# Shaping a minibinder for a PucR family regulator

The target is a PucR family transcriptional regulator from Eggerthellaceae, possibly a single domain of it.

Target sequence: MRYRDQLLAFVSYDRPPRGAIARSEADLVARIEAAGRLRCGVSQEVSLGQGDLAIRQARTALDAACDQGRPVVRWASLGLGAFRAAASADRLFAGTAQLYRSLLDEYDRAHGTELAATARAYAASFGEVRATAEALYQHPNTVRYRLRRIREELALPDVSDRELAALLVLAYSMTD

Starting minibinder: MLRVIPINMRTNPDGRTTFIYEITLNVGGRERTFTIEVDVDDEDDLDEALDELLEVIDEVFEED

This is the structural model for those sequences.
Amino acid sequence: MRYRDQLLAFVSYDRPPRGAIARSEADLVARIEAAGRLRCGVSQEVSLGQGDLAIRQARTALDAACDQGRPVVRWASLGLGAFRAAASADRLFAGTAQLYRSLLDEYDRAHGTELAATARAYAASFGEVRATAEALYQHPNTVRYRLRRIREELALPDVSDRELAALLVLAYSMTD
Amino acid sequence: MLRVIPINMRTNPDGRTTFIYEITLNVGGRERTFTIEVDVDDEDDLDEALDELLEVIDEVFEED
Repeated sequence: MRYRDQLLAFVSYDRPPRGAIARSEADLVARIEAAGRLRCGVSQEVSLGQGDLAIRQARTALDAACDQGRPVVRWASLGLGAFRAAASADRLFAGTAQLYRSLLDEYDRAHGTELAATARAYAASFGEVRATAEALYQHPNTVRYRLRRIREELALPDVSDRELAALLVLAYSMTD
Repeated sequence: MLRVIPINMRTNPDGRTTFIYEITLNVGGRERTFTIEVDVDDEDDLDEALDELLEVIDEVFEED
């Protein structure tokens, strides 16, 4: 049966033409788009020792192609969404993100505060206090105060502003 | 080096069959992997889709 047989085709280049991998990728992509019945995910270029990484990237990109109804999706085109998808599949990262969100939600419920909303706005602003303050209709000093409280509740008192912003981007970009 | 491996076949709840292929390009110690899904309704559609995939692969990687 043709679909149950392993198809192996070897194209070996002793000295590959300039841009050989890029040309082959472009030709394959163009043909897949023309076929109309296929969905394809494409990994980043990796070294030979990273074959498992390429497979995982390509499968994640395929899922995105299917979900978006697009013939081809490249892992590299997913931007932050690629790292969100990968991080959401990792139990350690997903569990830590959920813990951080839960700690702020619980504090807000107990104290009638808005630390979670502040963290979300700070993440959405990529750590810009003035933009966060504008989004919340608050003074920047109020935001700075709340960020200190956030550090305390997450037990991160010595984390720099940039590191805190990065942590909160990961915690609040991992919806679902 | 070009490697094409049929990886998996599944029957969807609506009776359609999905085939998943992995194509790996290996040029000068660098790799890129394509994962391709073929979603077909019946045996004739399956054979046609596989022929189309094989033609795409043959045309892209015609022998030297």

Every structure and verdict here comes from computation, with no affinity measured in the lab.

## Strands 2 and 3

What verdict would you give I20T+T33I for binding the target?

Prediction: favourable; binding goes up. The starting design has no reliable placement, but now the binder's Ile33, on strand 3, hydrogen-bonds through its backbone to the target's Ser43 and rests against Ala54, Ile55 and Ala58. That nonpolar patch plausibly suits isoleucine better than threonine, although the binder's Thr20, on strand 2, could help without making lasting contact. Both replacements stay.

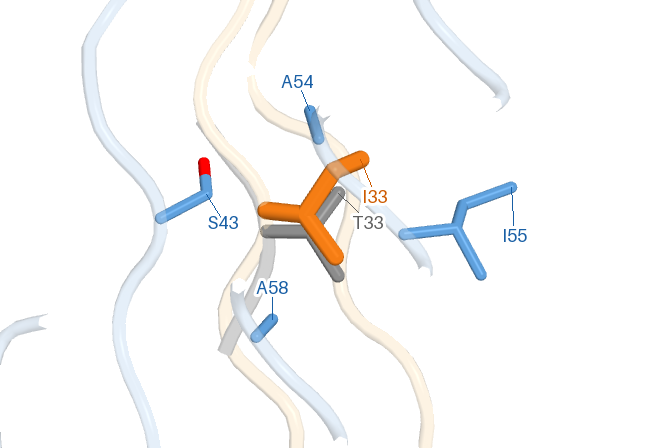
T33I beside Ser43, Ala54, Ile55 and Ala58, with the old side chain gray, the new one orange and target residues blue. Each close-up shows one of several predicted models, with close polar atoms joined by dashes; some don't hold up in repeat predictions, and the text doesn't count them.

## The helix and chain ends

Is I5K+V56K+E63K predicted to improve on the best design so far?

Prediction: no, a step backward. The candidate has no dependable pose. The binder's helical Val56 lay against the target's Leu28 and Arg31, where lysine would put positive charge beside grease and another positive charge. Its Ile5 and Glu63 only grazed the target.

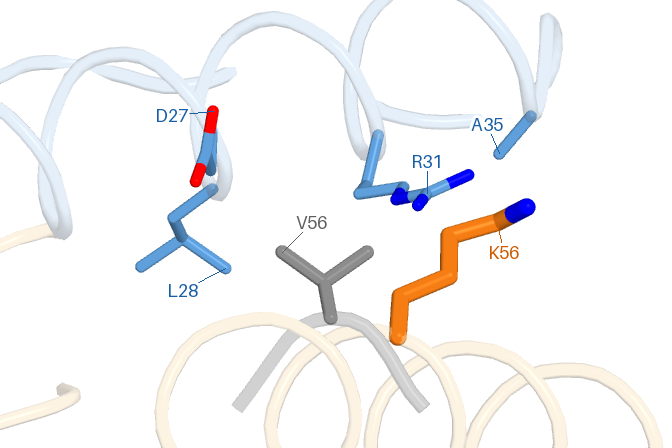
V56K near the target's Leu28 and Arg31.

Is the L50Y+E63D variant predicted to bind more strongly?

Prediction: no, it appears to bind more weakly. Again the placement is uncertain. The binder's helical Leu50 touched the target's Leu7, and tyrosine may be too bulky there, though the shorter acid at loop position 63 could also contribute.

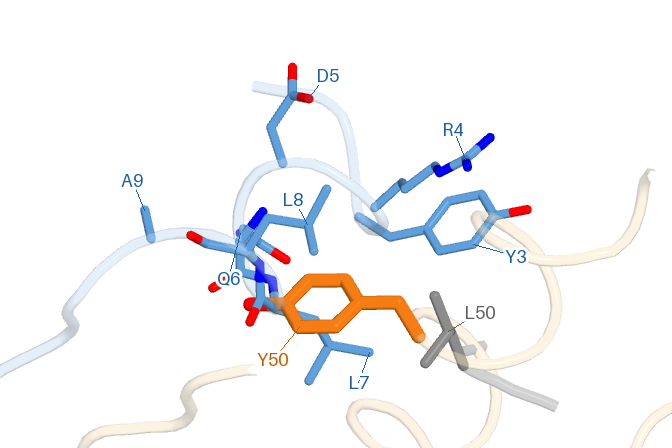
L50Y laid onto the earlier pose, near the target's Leu7.

## Strand 3 and its neighbours

How would you rate R32N+I36Y for binding?

Prediction: very unfavourable; binding drops sharply. No convincing pose remains. The binder's Arg32 formed a salt bridge with the target's Glu25 and lay along Val42, Gln44 and Glu45, a reach asparagine lacks. The binder's Ile36 nestled among the target's Ile32, Leu38 and Cys40, which tyrosine might crowd.

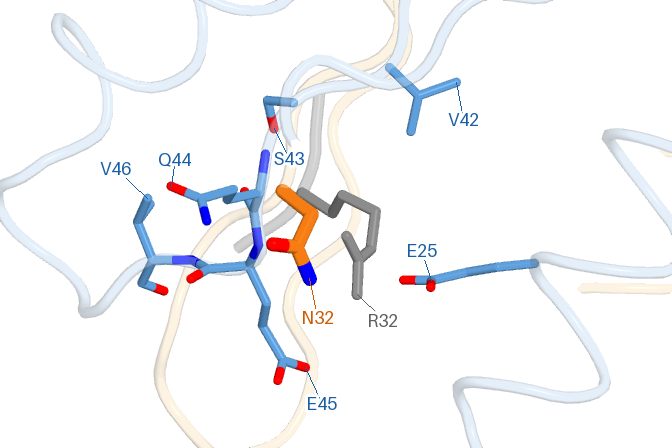
R32N laid onto the earlier pose, near the target's Glu25, Val42 and Glu45.

Would R32H+I33D+D39N+V56I beat the best design so far?

Prediction: no, a long step backward. The model cannot settle on a placement. Aspartate at binder position 33 is a natural suspect, since it brings charge to the target's Ala54, Ile55 and Ala58. However, the binder also gives up Arg32, and the milder changes at 39 and 56 are not tested separately.

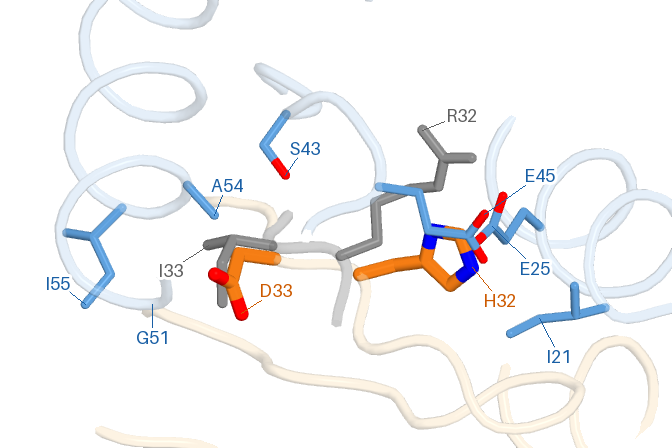
I33D and R32H laid onto the earlier pose, near the target's Glu25, Ala54 and Ile55.

Should L2D+I33L+F34L+F61M bind more strongly?

Prediction: no, it appears far weaker. The pose becomes unreliable. The binder's Phe34 covered the target's Glu25, Leu28, Cys40 and Val42, and leucine offers less surface. Leucine at 33 also lacks the beta-branching that favours strands. Shape may therefore matter, though the binder's Leu2 and Phe61, both near the target's Tyr13, change too.

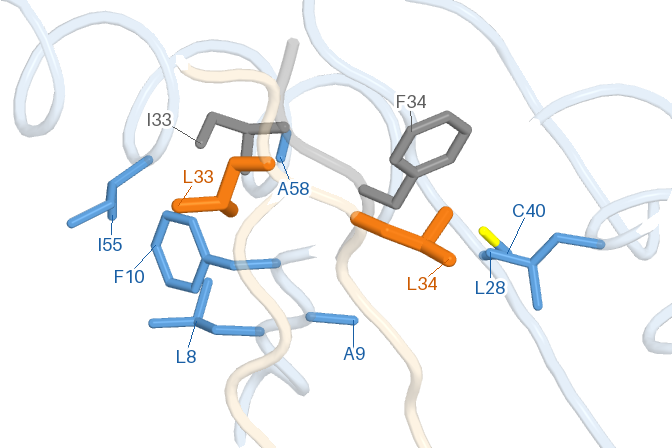
I33L and F34L with the target's Leu28, Cys40, Ile55 and Ala58.

What is your verdict on R32I+T35L+I36V?

Prediction: very favourable; binding rises sharply. The binder's Ile32 trades arginine's salt bridge for packing against the target's Ile21, Glu25 and Glu45, so that bridge is dispensable. The binder's Leu35 keeps threonine's backbone bond to the target's Gly41 and its contacts with Ala58, Arg59 and Leu62, now with a greasier side chain. Its smaller Val36 still reaches the target's Leu38 and Cys40. A better nonpolar fit is a reasonable inference for the trio, and all are carried forward.

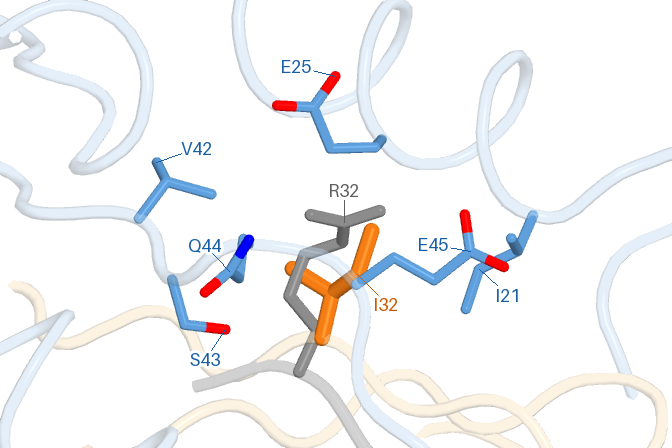
R32I beside the target's Ile21, Glu25 and Glu45.

Does I23L+F34E+E43F improve on the best design so far?

Prediction: no, it falls far behind. No trustworthy pose emerges. Glutamate at binder position 34 would replace a ring with a charge beside the target's Leu28, Val42 and acidic Glu25. Both candidates lacking Phe34 fare badly, which is suggestive, but this one also alters the binder's Ile23, against the target's Leu28, and its peripheral Glu43.

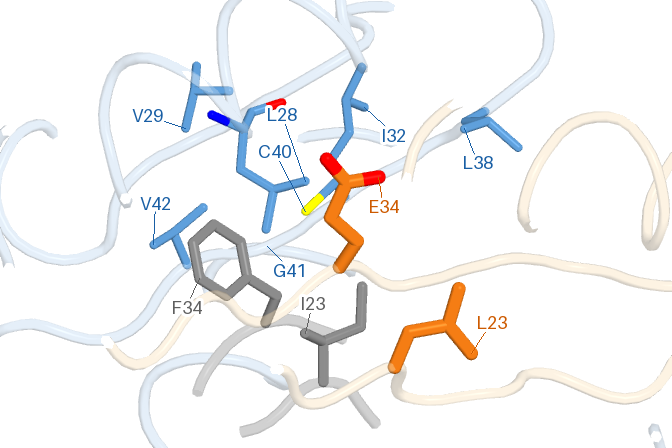
F34E and I23L laid onto the earlier pose, near the target's Leu28, Cys40 and Val42.

## Strand 1 and the start of strand 3

Is V4Y+E31K expected to bind more strongly?

Prediction: no, it appears weaker. On strand 1, the binder's Tyr4 meets the target's Leu7, where valine only brushed Val11. Its Lys31 keeps the backbone bond to the target's Val46 and adds packing on Val46 and Leu48. Yet the pose shifts and the binder's Ile33 leaves the target's Ala58, perhaps outweighing those gains.

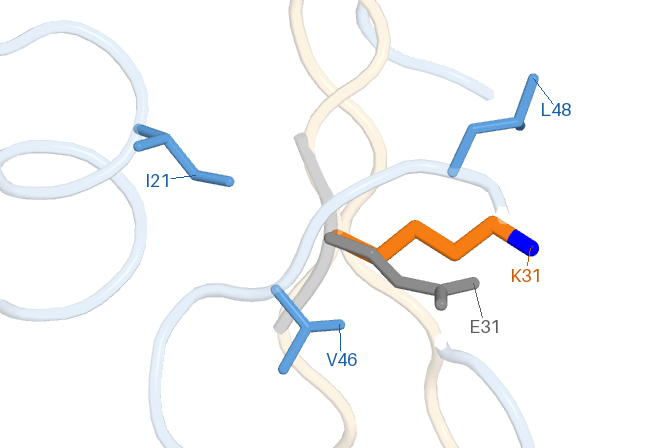
E31K near the target's Val46 and Leu48, with the old binder laid onto the new pose.

How would you judge R30T+D64Q for binding?

Prediction: neutral; binding is flat. The binder's Arg30 had a salt bridge to the target's Glu45 and a hydrogen bond to Ser47. Threonine hydrogen-bonds to Glu45 instead, which apparently suffices. The binder's last residue stays disengaged, and neither replacement is kept.

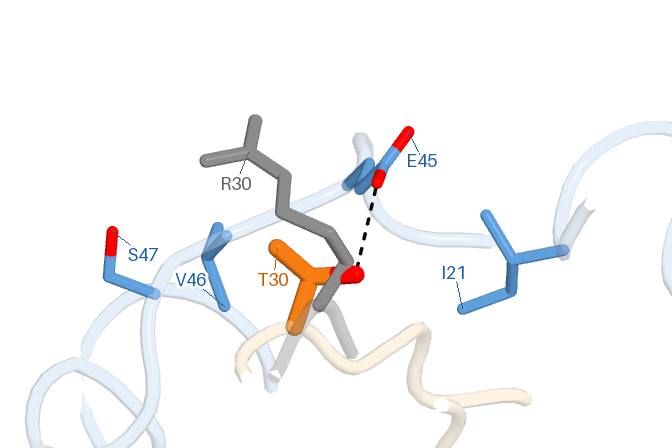
R30T beside the target's Glu45 and Ser47.

## Across the sheet and helix

Is E22Q+V27M+V56M+D64N an improvement on the best design so far?

Prediction: yes, an improvement. The binder's Met27, on strand 2, reaches the target's Tyr13 as well as Ile21, while its Met56 adds the target's Ile32 to the Arg31 contact. Long, flexible, uncharged side chains may fill these spaces better than valine. The binder's Gln22 stays on the target's Ile55, Asn64 remains free, and strand 1 gains packing. The whole set is retained, with credit unresolved.

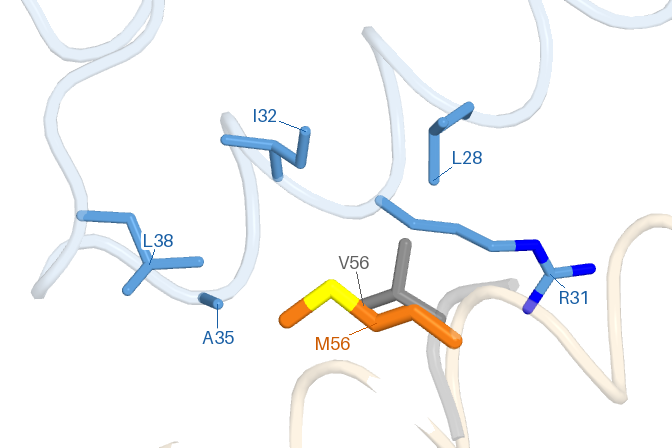
V56M beside the target's Arg31 and Ile32.

Would M9H+E31L+E37D bind more strongly?

Prediction: no, it appears comparable. The binder's Leu31 adds packing on the target's Val46 and Leu48, and its Asp37 preserves glutamate's backbone bond to Arg39 and contact with Leu62. His9, like the methionine before it, has no lasting target partner. Unchanged backbone pairing may explain the tie.

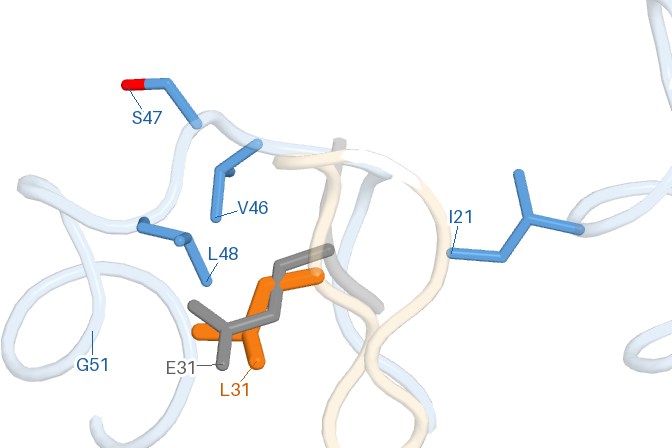
E31L near the target's Val46 and Leu48.

What verdict does E31L+D45E earn?

Prediction: neutral; binding holds level. The binder's Leu31 again touches the target's Val46. Lengthening the binder's helical Asp45 breaks its salt bridge with the target's Arg37, but the binder's Glu52 forms one instead, possibly compensating.

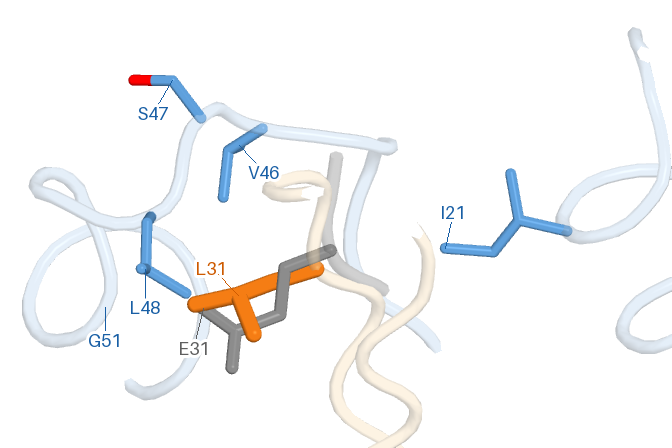
E31L with the target's Val46, Ser47 and Leu48.

Can R30L+I33V+L35W+E43Q overtake the best design so far?

Prediction: no, roughly equal. The binder's Val33 retains isoleucine's contacts, consistent with a preference for beta-branched nonpolar residues. Its Trp35 spreads onto the target's Ile55 and Leu62, suggesting room to spare. Its Leu30 exchanges polar bonds for packing on the target's Ile21, and Gln43 still meets the target's Met1.

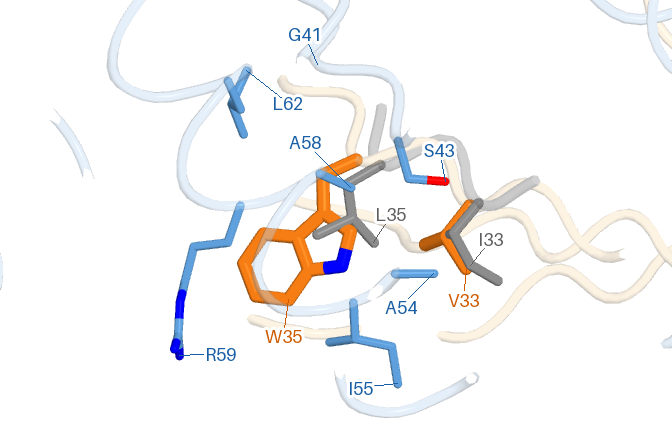
I33V and L35W along the target's Ala54, Ile55, Ala58 and Leu62.

Is stronger binding expected from R3T+V4L+M27K+E63A?

Prediction: no, it appears comparable. Strand 1 slides: the binder's residue 4 pairs with the target's Val11 instead of Leu8 and Ala9, and residue 3 moves from Leu7 and Phe10 to Ser12. The binder's Lys27 swaps methionine's contacts for hydrogen bonds to the target's backbone at Pro17, Arg18 and Gly19, while its Ala63 skims Asp27. This region seems to allow alternative arrangements.

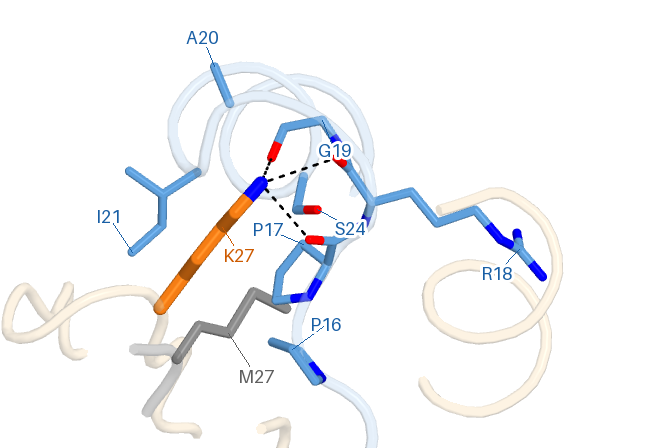
M27K near the target's Pro17, Arg18 and Gly19.

Where would you place R3T+E31L for binding?

Prediction: neutral; binding is flat. The binder's Thr3 keeps the target's Leu7 but loses Phe10, and its Leu31 again meets Val46 and Leu48. No candidate carrying E31L advances, so that extra packing seems to buy little.

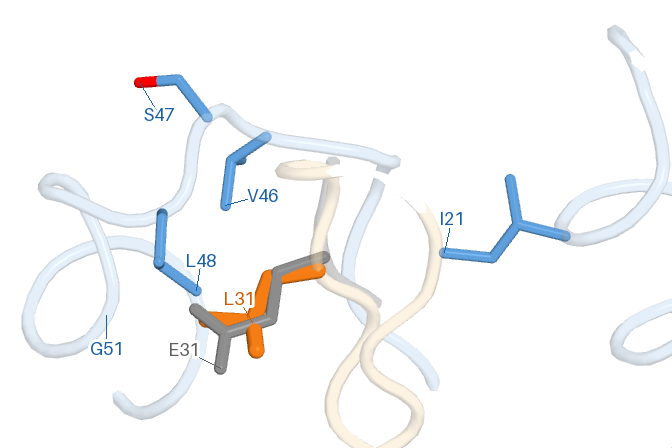
E31L alongside the target's Val46 and Leu48.

Does L54S+E59K+F61S+E63K surpass the best design so far?

Prediction: no, roughly equal. The binder's serines abandon the target's Tyr3 (from position 54) and Val11, Tyr13 and Ser24 (from 61). Its Lys59 forfeits a salt bridge to the target's Arg31, and Lys63 brings like charge close to that arginine. The contacts do not explain why this costs so little.

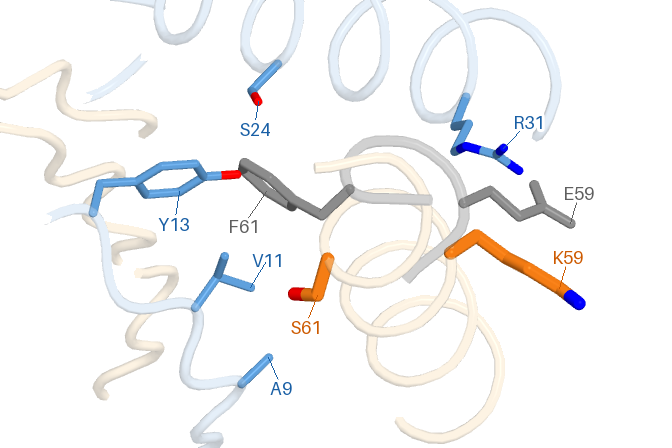
E59K and F61S with the target's Val11, Tyr13, Ser24 and Arg31.

## The whole interface

The best design overall combines I20T+T33I, R32I+T35L+I36V and E22Q+V27M+V56M+D64N. Its modelled interface is confident, and its predicted binding is far better than the start's.

Final sequence: MLRVIPINMRTNPDGRTTFTYQITLNMGGREIIFLVEVDVDDEDDLDEALDELLEMIDEVFEEN

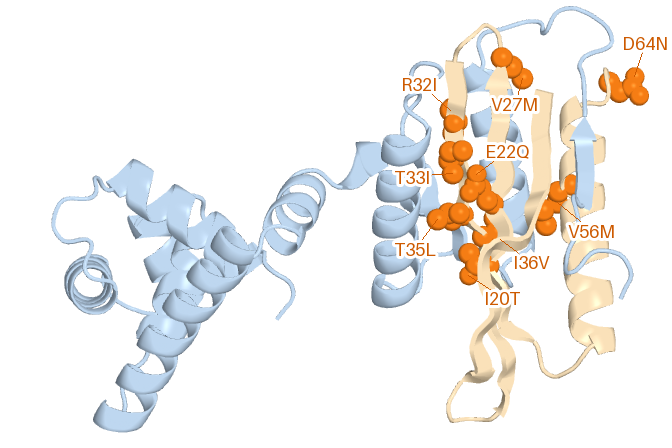
The final complex, with the target pale blue, the binder pale orange and side chains that differ from the start as orange spheres.

The predictions favour a binder whose strand 3 pairs with the target's backbone at Arg39, Gly41, Ser43 and Val46, with nonpolar side chains on both faces. On one face, binder position 33 suits isoleucine or valine and 35 accepts leucine or tryptophan, against the target's helix from Ala54 to Leu62. On the other, the favoured set is Ile32, Phe34 and a compact Val36, covering the target's Ile21, Leu28, Leu38, Cys40 and Val42. Methionines at binder positions 27 and 56 extend the packing, while individual salt bridges appear negotiable.

Since replacements came in groups, the warnings are inferences: avoid acids at binder positions 33 and 34, shrinking Phe34, tyrosine at 36 or 50, and lysine at 56.